# Nanobody design against a bacterial MerR-type protein

The target is a bacterial HTH merR-type domain-containing protein.

Target sequence: MRIGELAQTCSVSRDTLRFYEERGLIRSSRSANGYRNYPVETVQLVLLIKTAQKLGFSLGEISQNVAELWQAADPEALVTRFIQDKLALVETRIDALVELRQALRQRLQDRCPLTLKGVPA

Starting nanobody, numbered sequentially along the chain: QVQLQESGGGLVQAGGSLRLSCAASGTTFDVYMSGWYRQAPGKQREWVAGIKSDGTLYYADFVKGRFTISRDNAKNTVFLQMNSLKPEDTAVYYCNRRYKYAPFPGDPWGKGTQVTVSS

The two are predicted to dock like this:
Amino acid sequence: MRIGELAQTCSVSRDTLRFYEERGLIRSSRSANGYRNYPVETVQLVLLIKTAQKLGFSLGEISQNVAELWQAADPEALVTRFIQDKLALVETRIDALVELRQALRQRLQDRCPLTLKGVPA
Amino acid sequence: QVQLQESGGGLVQAGGSLRLSCAASGTTFDVYMSGWYRQAPGKQREWVAGIKSDGTLYYADFVKGRFTISRDNAKNTVFLQMNSLKPEDTAVYYCNRRYKYAPFPGDPWGKGTQVTVSS
């Protein structure tokens, strides 16, 4: 499929697709008349990249795994493992934010009009 | 346009065997891997086995030597021999292909073939 058809099918701009190709996330070939041609299966990959970005994966994280994804015997299971790893990182950040929230609340409760206990001057 | 048709499913008692077939039409250029997948009711489709263009065989861990993938290149057909079947193998079985230029199996998927293993 041509870049315009791919862009319309995936609801992304042509510039987004050129950026993805520049980063090695998608691949094209040239037809005899010089047009870029994308395999139909590229639709699934573009939609996956969009979904991964919405879930908080950086393009750098995605591109680091692209070569592994193309070589995998079971690429869908590999994507599941990527999501599980990201979830574990997100859960760690949630725990850290919960601790920060509690610490901030404690400082407000410990606040005396004259001093803040536990904070070095 | 490549068309894939699964066959050979049915009802079998636990411990029994079935042989699934996947006939393909159209061109086979740029095929990286042919594979079998399954989907049980209410579950996501999962990969079962694959055979690369160079003949290398791959199996999901749950297969544990019970299934054998093979092919007949002259007939453009891929097989899944399923032995020692368990009730948990009950699913619709699909075949599909991965091409060298795409990391996922092609769309659309076929209708599949139902395998039912009674206890």

All structures and outcomes here come from computed predictions of the interface, not from measurements.

## Side chains in CDR3 and CDR1

The first candidate makes the swap Phe104→Tyr in the nanobody's CDR3. The starting design has no reliable placement on the target, so Phe104 has no known partners. The swap is predicted to weaken binding. The placement stays uncertain, and no contact explains the cost of the added hydroxyl.

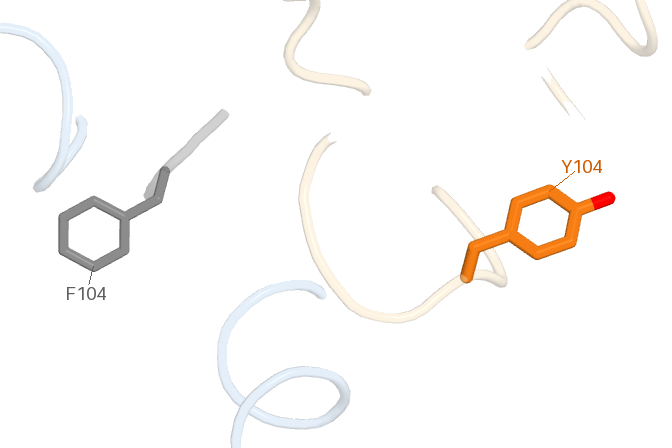
Phe104→Tyr with the old binder laid onto the new pose, old side chain gray and new orange; target residues, blue in these close-ups, are too distant to be drawn. The close-ups each come from a single predicted structure, whose polar contacts are dashed; some don't hold up in repeat predictions, and the text doesn't count them.

Arg98→Gly removes a long, charged CDR3 side chain whose partners are likewise unknown. Predicted affinity decreases. Glycine may loosen the loop, but there is no dependable pose to check this against.

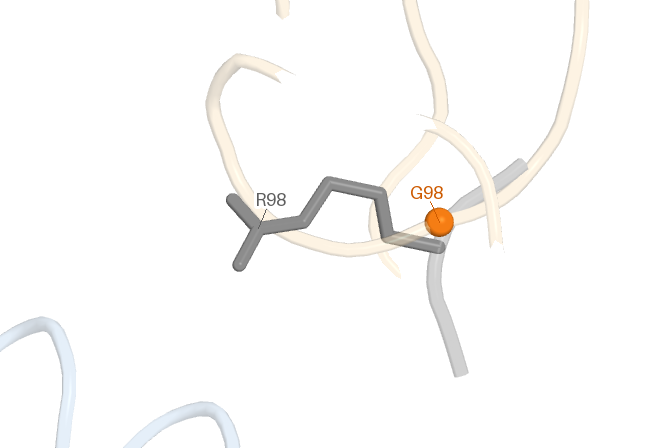
Arg98→Gly with the old binder laid onto the new pose and no target residue close enough to draw.

Tyr101→Pro and Pro105→Ile together move a proline within CDR3, again at positions with no assignable contacts. The pair is computed to be unfavorable. The binding mode remains unresolved, and neither swap can be singled out.

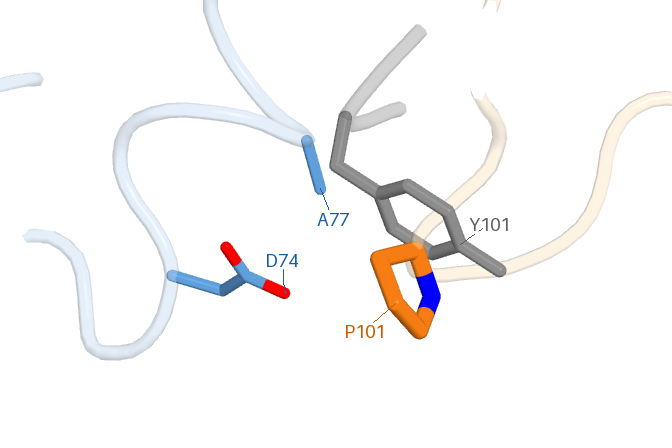
Tyr101→Pro with the old binder laid onto the new pose, shown with target Asp74 and Ala77.

Asp107→Asn neutralizes another CDR3 residue without known partners, keeping roughly its shape. The predicted effect is negative. This candidate also lacks a trustworthy pose, so the cause is unclear.

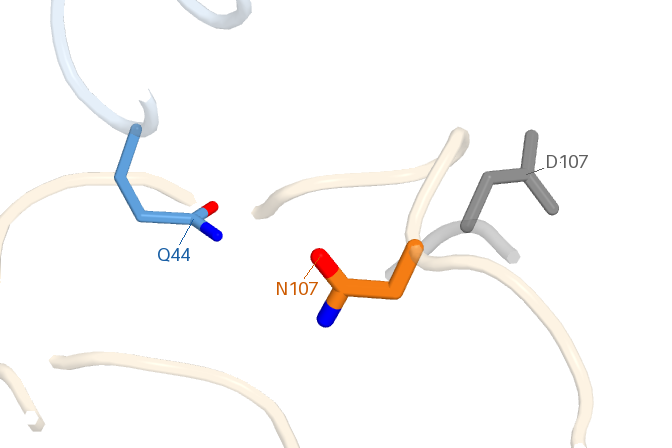
Asp107→Asn with the old binder laid onto the new pose, shown with target Gln44.

In CDR1, Tyr32→His puts a smaller, more polar ring in place of a tyrosine whose contacts are unknown. This is predicted to strengthen binding, and the candidate becomes the best design so far. The nanobody now has a defined pose, with His32 grazing target Trp70. So light a contact hardly explains the gain, though the smaller ring may let the neighboring loops settle.

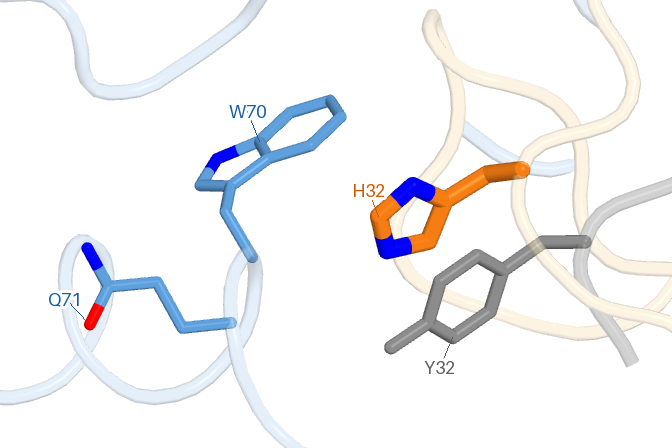
Tyr32→His with target Trp70 and Gln71.

## CDR3 around target Pro39 and Glu41

With His32 carried forward, the next candidate combines Tyr101→Phe and Ala102→Ser. Both original residues rest against target Pro39, and Ala102 also meets Glu41. Predicted affinity decreases. The pose becomes uncertain, and this candidate alone cannot separate the hydroxyl lost at 101 from the one gained at 102.

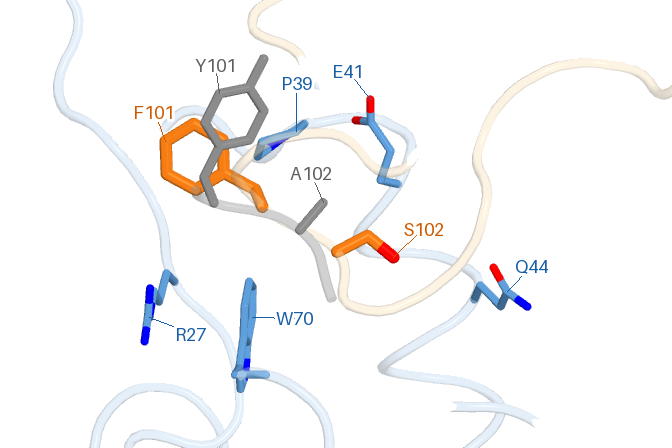
Tyr101→Phe and Ala102→Ser with target Arg27, Pro39, Glu41, Gln44 and Trp70.

Phe104→Leu changes a ring that now lies against target Gln44, Leu45, Pro75 and Val79. The swap is predicted to be very harmful, and no reliable pose remains. Leucine is still hydrophobic, so the site probably depends on the size and flat shape of phenylalanine to bridge two target helices.

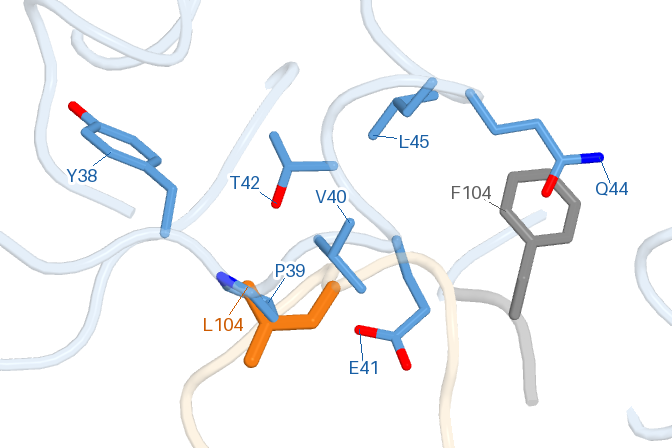
Phe104→Leu laid onto the earlier design's pose, with target Tyr38, Pro39, Val40, Glu41, Thr42, Gln44 and Leu45.

Gly106→Leu adds a branched side chain where the nanobody only brushes target Glu41. Predicted affinity decreases sharply. The model no longer places the binder with confidence. Leucine may crowd the acidic Glu41, or the loop may need a backbone turn that glycine makes most easily.

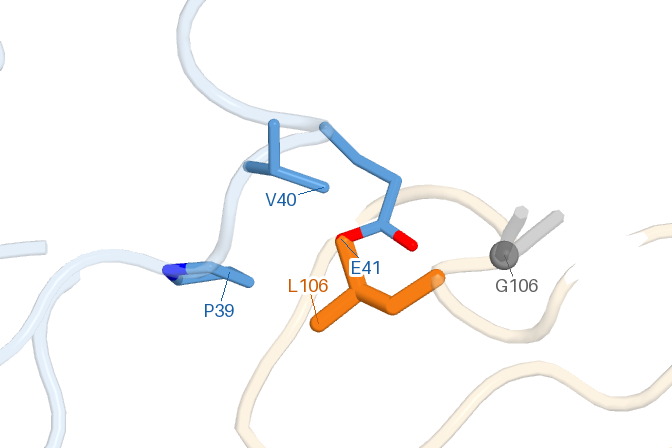
Gly106→Leu laid onto the earlier design's pose, with target Pro39, Val40 and Glu41.

Another candidate pairs Tyr101→Phe with Gly106→Leu, changing a residue that leans on target Pro39 and one that skims Glu41. The combination is computed to be strongly unfavorable, with no settled pose. Leu106 alone already carries a large penalty, so this says little about Phe101 except that it offers no rescue.

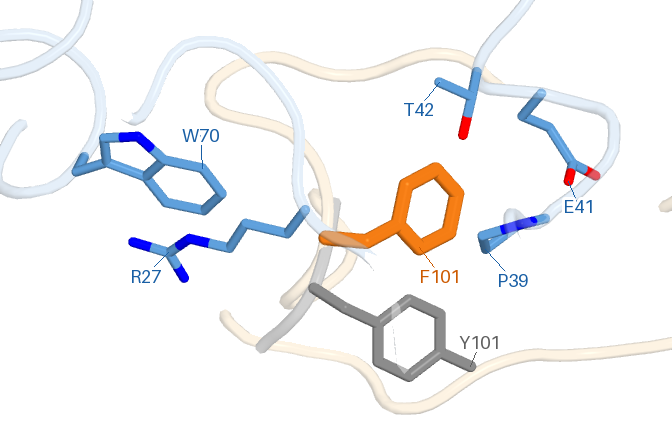
Tyr101→Phe with target Arg27, Pro39, Glu41, Thr42 and Trp70.

Ala102→Ser on its own adds a hydroxyl to the methyl group lying against target Pro39 and Glu41. It is predicted to weaken binding, and the placement again becomes unreliable. A polar group may be poorly accommodated against the proline ring. This swap could account for the earlier loss when it was paired with Phe101.

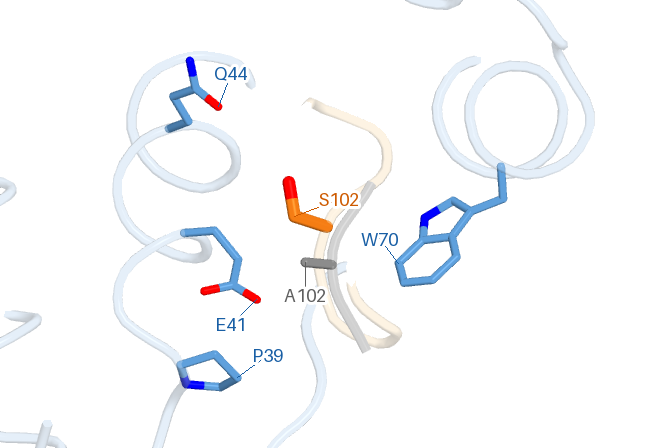
Ala102→Ser with target Pro39, Glu41, Gln44 and Trp70.

## CDR2 and the base of CDR3

Lys52→Arg in CDR2 comes together with Tyr99→Asp in CDR3. Lys52 makes only glancing contact with target Gln71, and Tyr99 has no consistent partner on the target. The predicted effect is strongly positive, and both swaps join His32 in the best design so far.

Arg52 forms a hydrogen bond to the backbone of Gln71, while Asp99 still has no lasting target contact. The contacts of CDR3 also shift: Pro103 gains packing against target Glu41 and Thr42, and Ala102 loses its contact with Glu41. Arginine's longer reach and multiple donors may suit the target backbone, and Asp99 may help by reshaping the loop. Neither swap is tested alone, so the credit belongs to the pair.

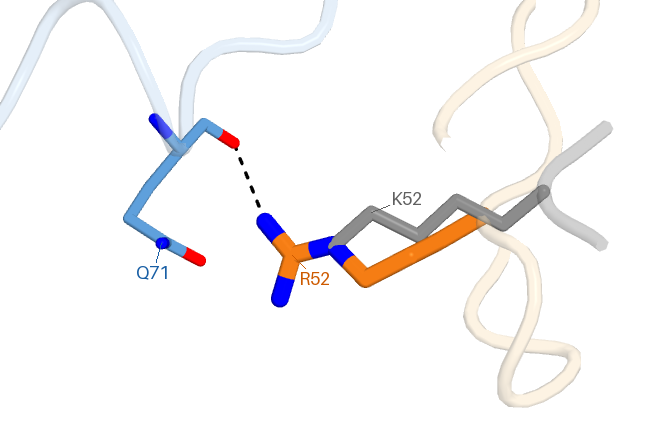
Lys52→Arg with target Gln71.

## CDR3 from Arg98 to Asp107

On this background, a candidate combines Phe104→Tyr and Pro105→Val. Phe104 now sits among target Gln44, Leu45, Leu69, Pro75, Glu76 and Val79, while Pro105 lightly touches Glu41 and Pro75. The pair is predicted to weaken binding greatly, and the pose loses its definition. A hydroxyl may fit badly in this largely nonpolar site, consistent with the first candidate, but losing proline's rigidity could matter too.

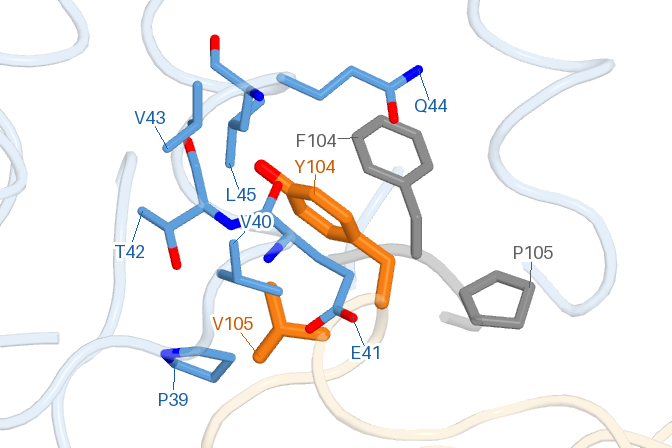
Phe104→Tyr and Pro105→Val laid onto the earlier design's pose, with target Pro39, Val40, Glu41, Thr42, Val43, Gln44 and Leu45.

Gly106→His offers a polar ring where glycine still only grazes target Glu41. Predicted affinity decreases, even though His106 makes a hydrogen bond to Glu41. Histidine seems a better chemical match for this neighbor than leucine, yet both fall short of glycine. The likely reason is that the loop needs glycine's small size or backbone freedom more than an extra contact.

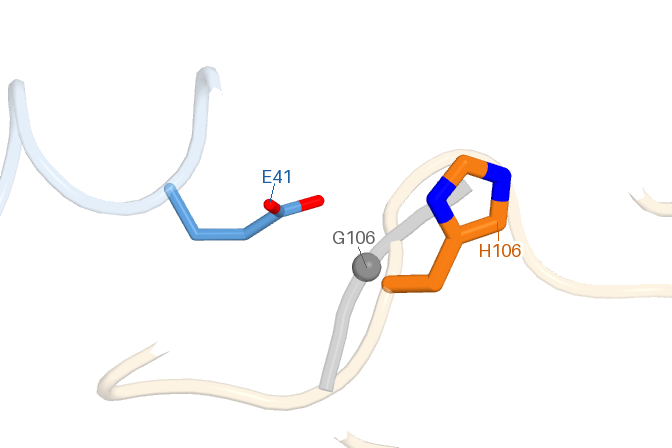
Gly106→His with target Glu41.

Arg98→Trp replaces a residue that hydrogen bonds to the backbone of target Trp70 and Ala72 and lies against Pro75. The swap is computed to be highly unfavorable, leaving no dependable pose. Tryptophan's rigid ring, with its single donor, probably cannot reach both backbone sites. Glycine, tried earlier, could supply neither side-chain bond.

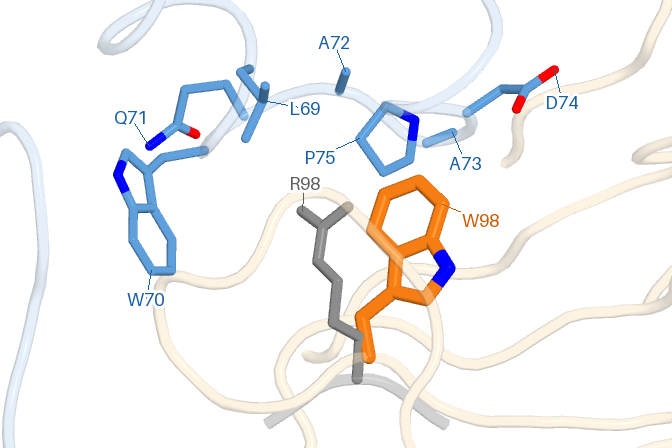
Arg98→Trp laid onto the earlier design's pose, with target Leu69, Trp70, Gln71, Ala72, Ala73, Asp74 and Pro75.

Ala102→Asn and Pro103→Leu enlarge two adjacent residues. Ala102 rests on target Pro39, and Pro103 nestles against Glu41, Thr42, Leu45 and Trp70. Together they are predicted to be very harmful, and the placement becomes uncertain. Asparagine may repeat serine's polarity problem, while leucine may disturb a snug fit and relax the turn. Their shares cannot be separated.

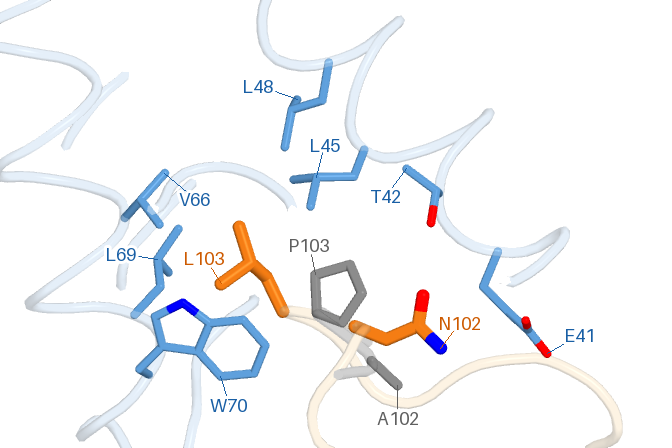
Pro103→Leu and Ala102→Asn with target Glu41, Thr42, Leu45, Leu48, Val66, Leu69 and Trp70.

Asp107→Tyr puts a large aromatic ring in place of an acid that makes only marginal contact with target Glu41. The predicted effect is strongly negative. Tyr107 finds no stable partner, and contacts disappear elsewhere: His32 loses a hydrogen bond to the target Trp70 backbone, Arg98 leaves Pro75, and the Lys100 backbone loses its bond to Arg27. Since asparagine also lowers predicted affinity here, the aspartate's charge may help hold CDR3 in shape.

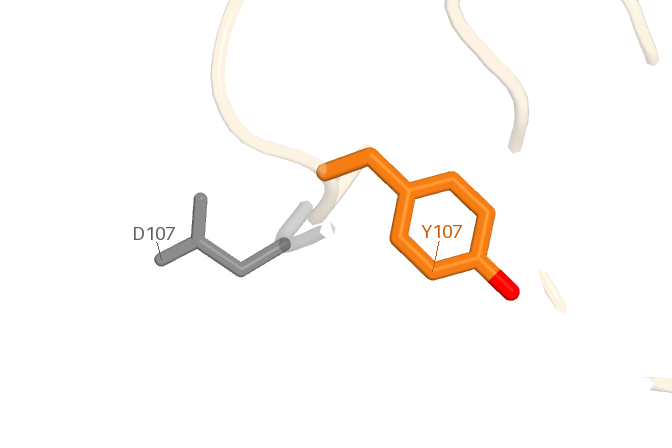
Asp107→Tyr, with no target residue close enough to draw.

## What the target wants from a binder

The best design overall carries Tyr32→His, Lys52→Arg and Tyr99→Asp. Its predicted affinity is far higher than that of the start, although the modelled interface is only moderately confident.

Best nanobody sequence: QVQLQESGGGLVQAGGSLRLSCAASGTTFDVHMSGWYRQAPGKQREWVAGIRSDGTLYYADFVKGRFTISRDNAKNTVFLQMNSLKPEDTAVYYCNRRDKYAPFPGDPWGKGTQVTVSS

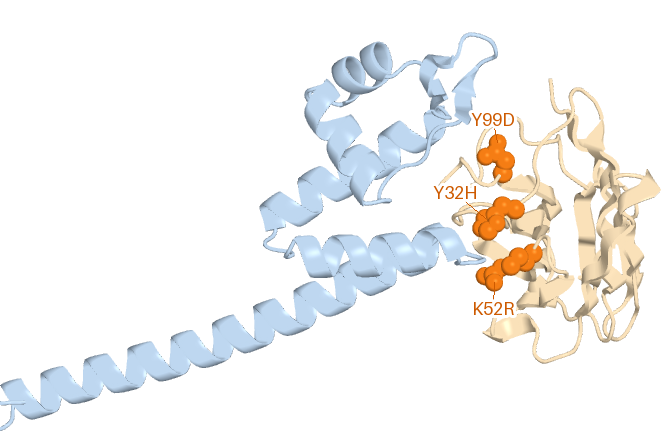
The whole final complex, target pale blue and nanobody pale orange, with side chains that differ from the start as orange spheres.

The predictions favor hydrogen-bond donors facing the target backbone from Trp70 to Ala72. Nanobody His32 bonds to Trp70, Arg52 to Gln71, and Arg98 to Trp70 and Ala72. Arg52 is best kept with Asp99, since their benefit is seen only together. Nearby, nanobody Met33, Trp47 and Tyr58 cover target Ala73, with Trp47 also meeting Asp74, though none of these three is varied here.

They also favor a close-fitting, mostly nonpolar CDR3 tip. Phenylalanine at 104 spans the patch that includes target Leu45, Leu69, Pro75 and Val79, and proline at 103 fits against Glu41, Thr42, Leu45 and Trp70. A small, nonpolar alanine at 102 suits target Pro39. Tyr101 lies along target Ser28, Ser29 and Pro39, and the Lys100 backbone bonds to Arg27. The evidence for keeping Tyr101, Pro103 and Pro105 is less direct, because they are changed only in pairs with other swaps.

The changes to avoid, on these predictions, are polar groups at 102, a smaller or hydroxylated side chain at 104, and loss of the arginine at 98. Gly106 and Asp107 are also worth keeping despite their faint contact with the target: they probably support the loop's shape, and even a new hydrogen bond to target Glu41 does not make up for replacing the glycine.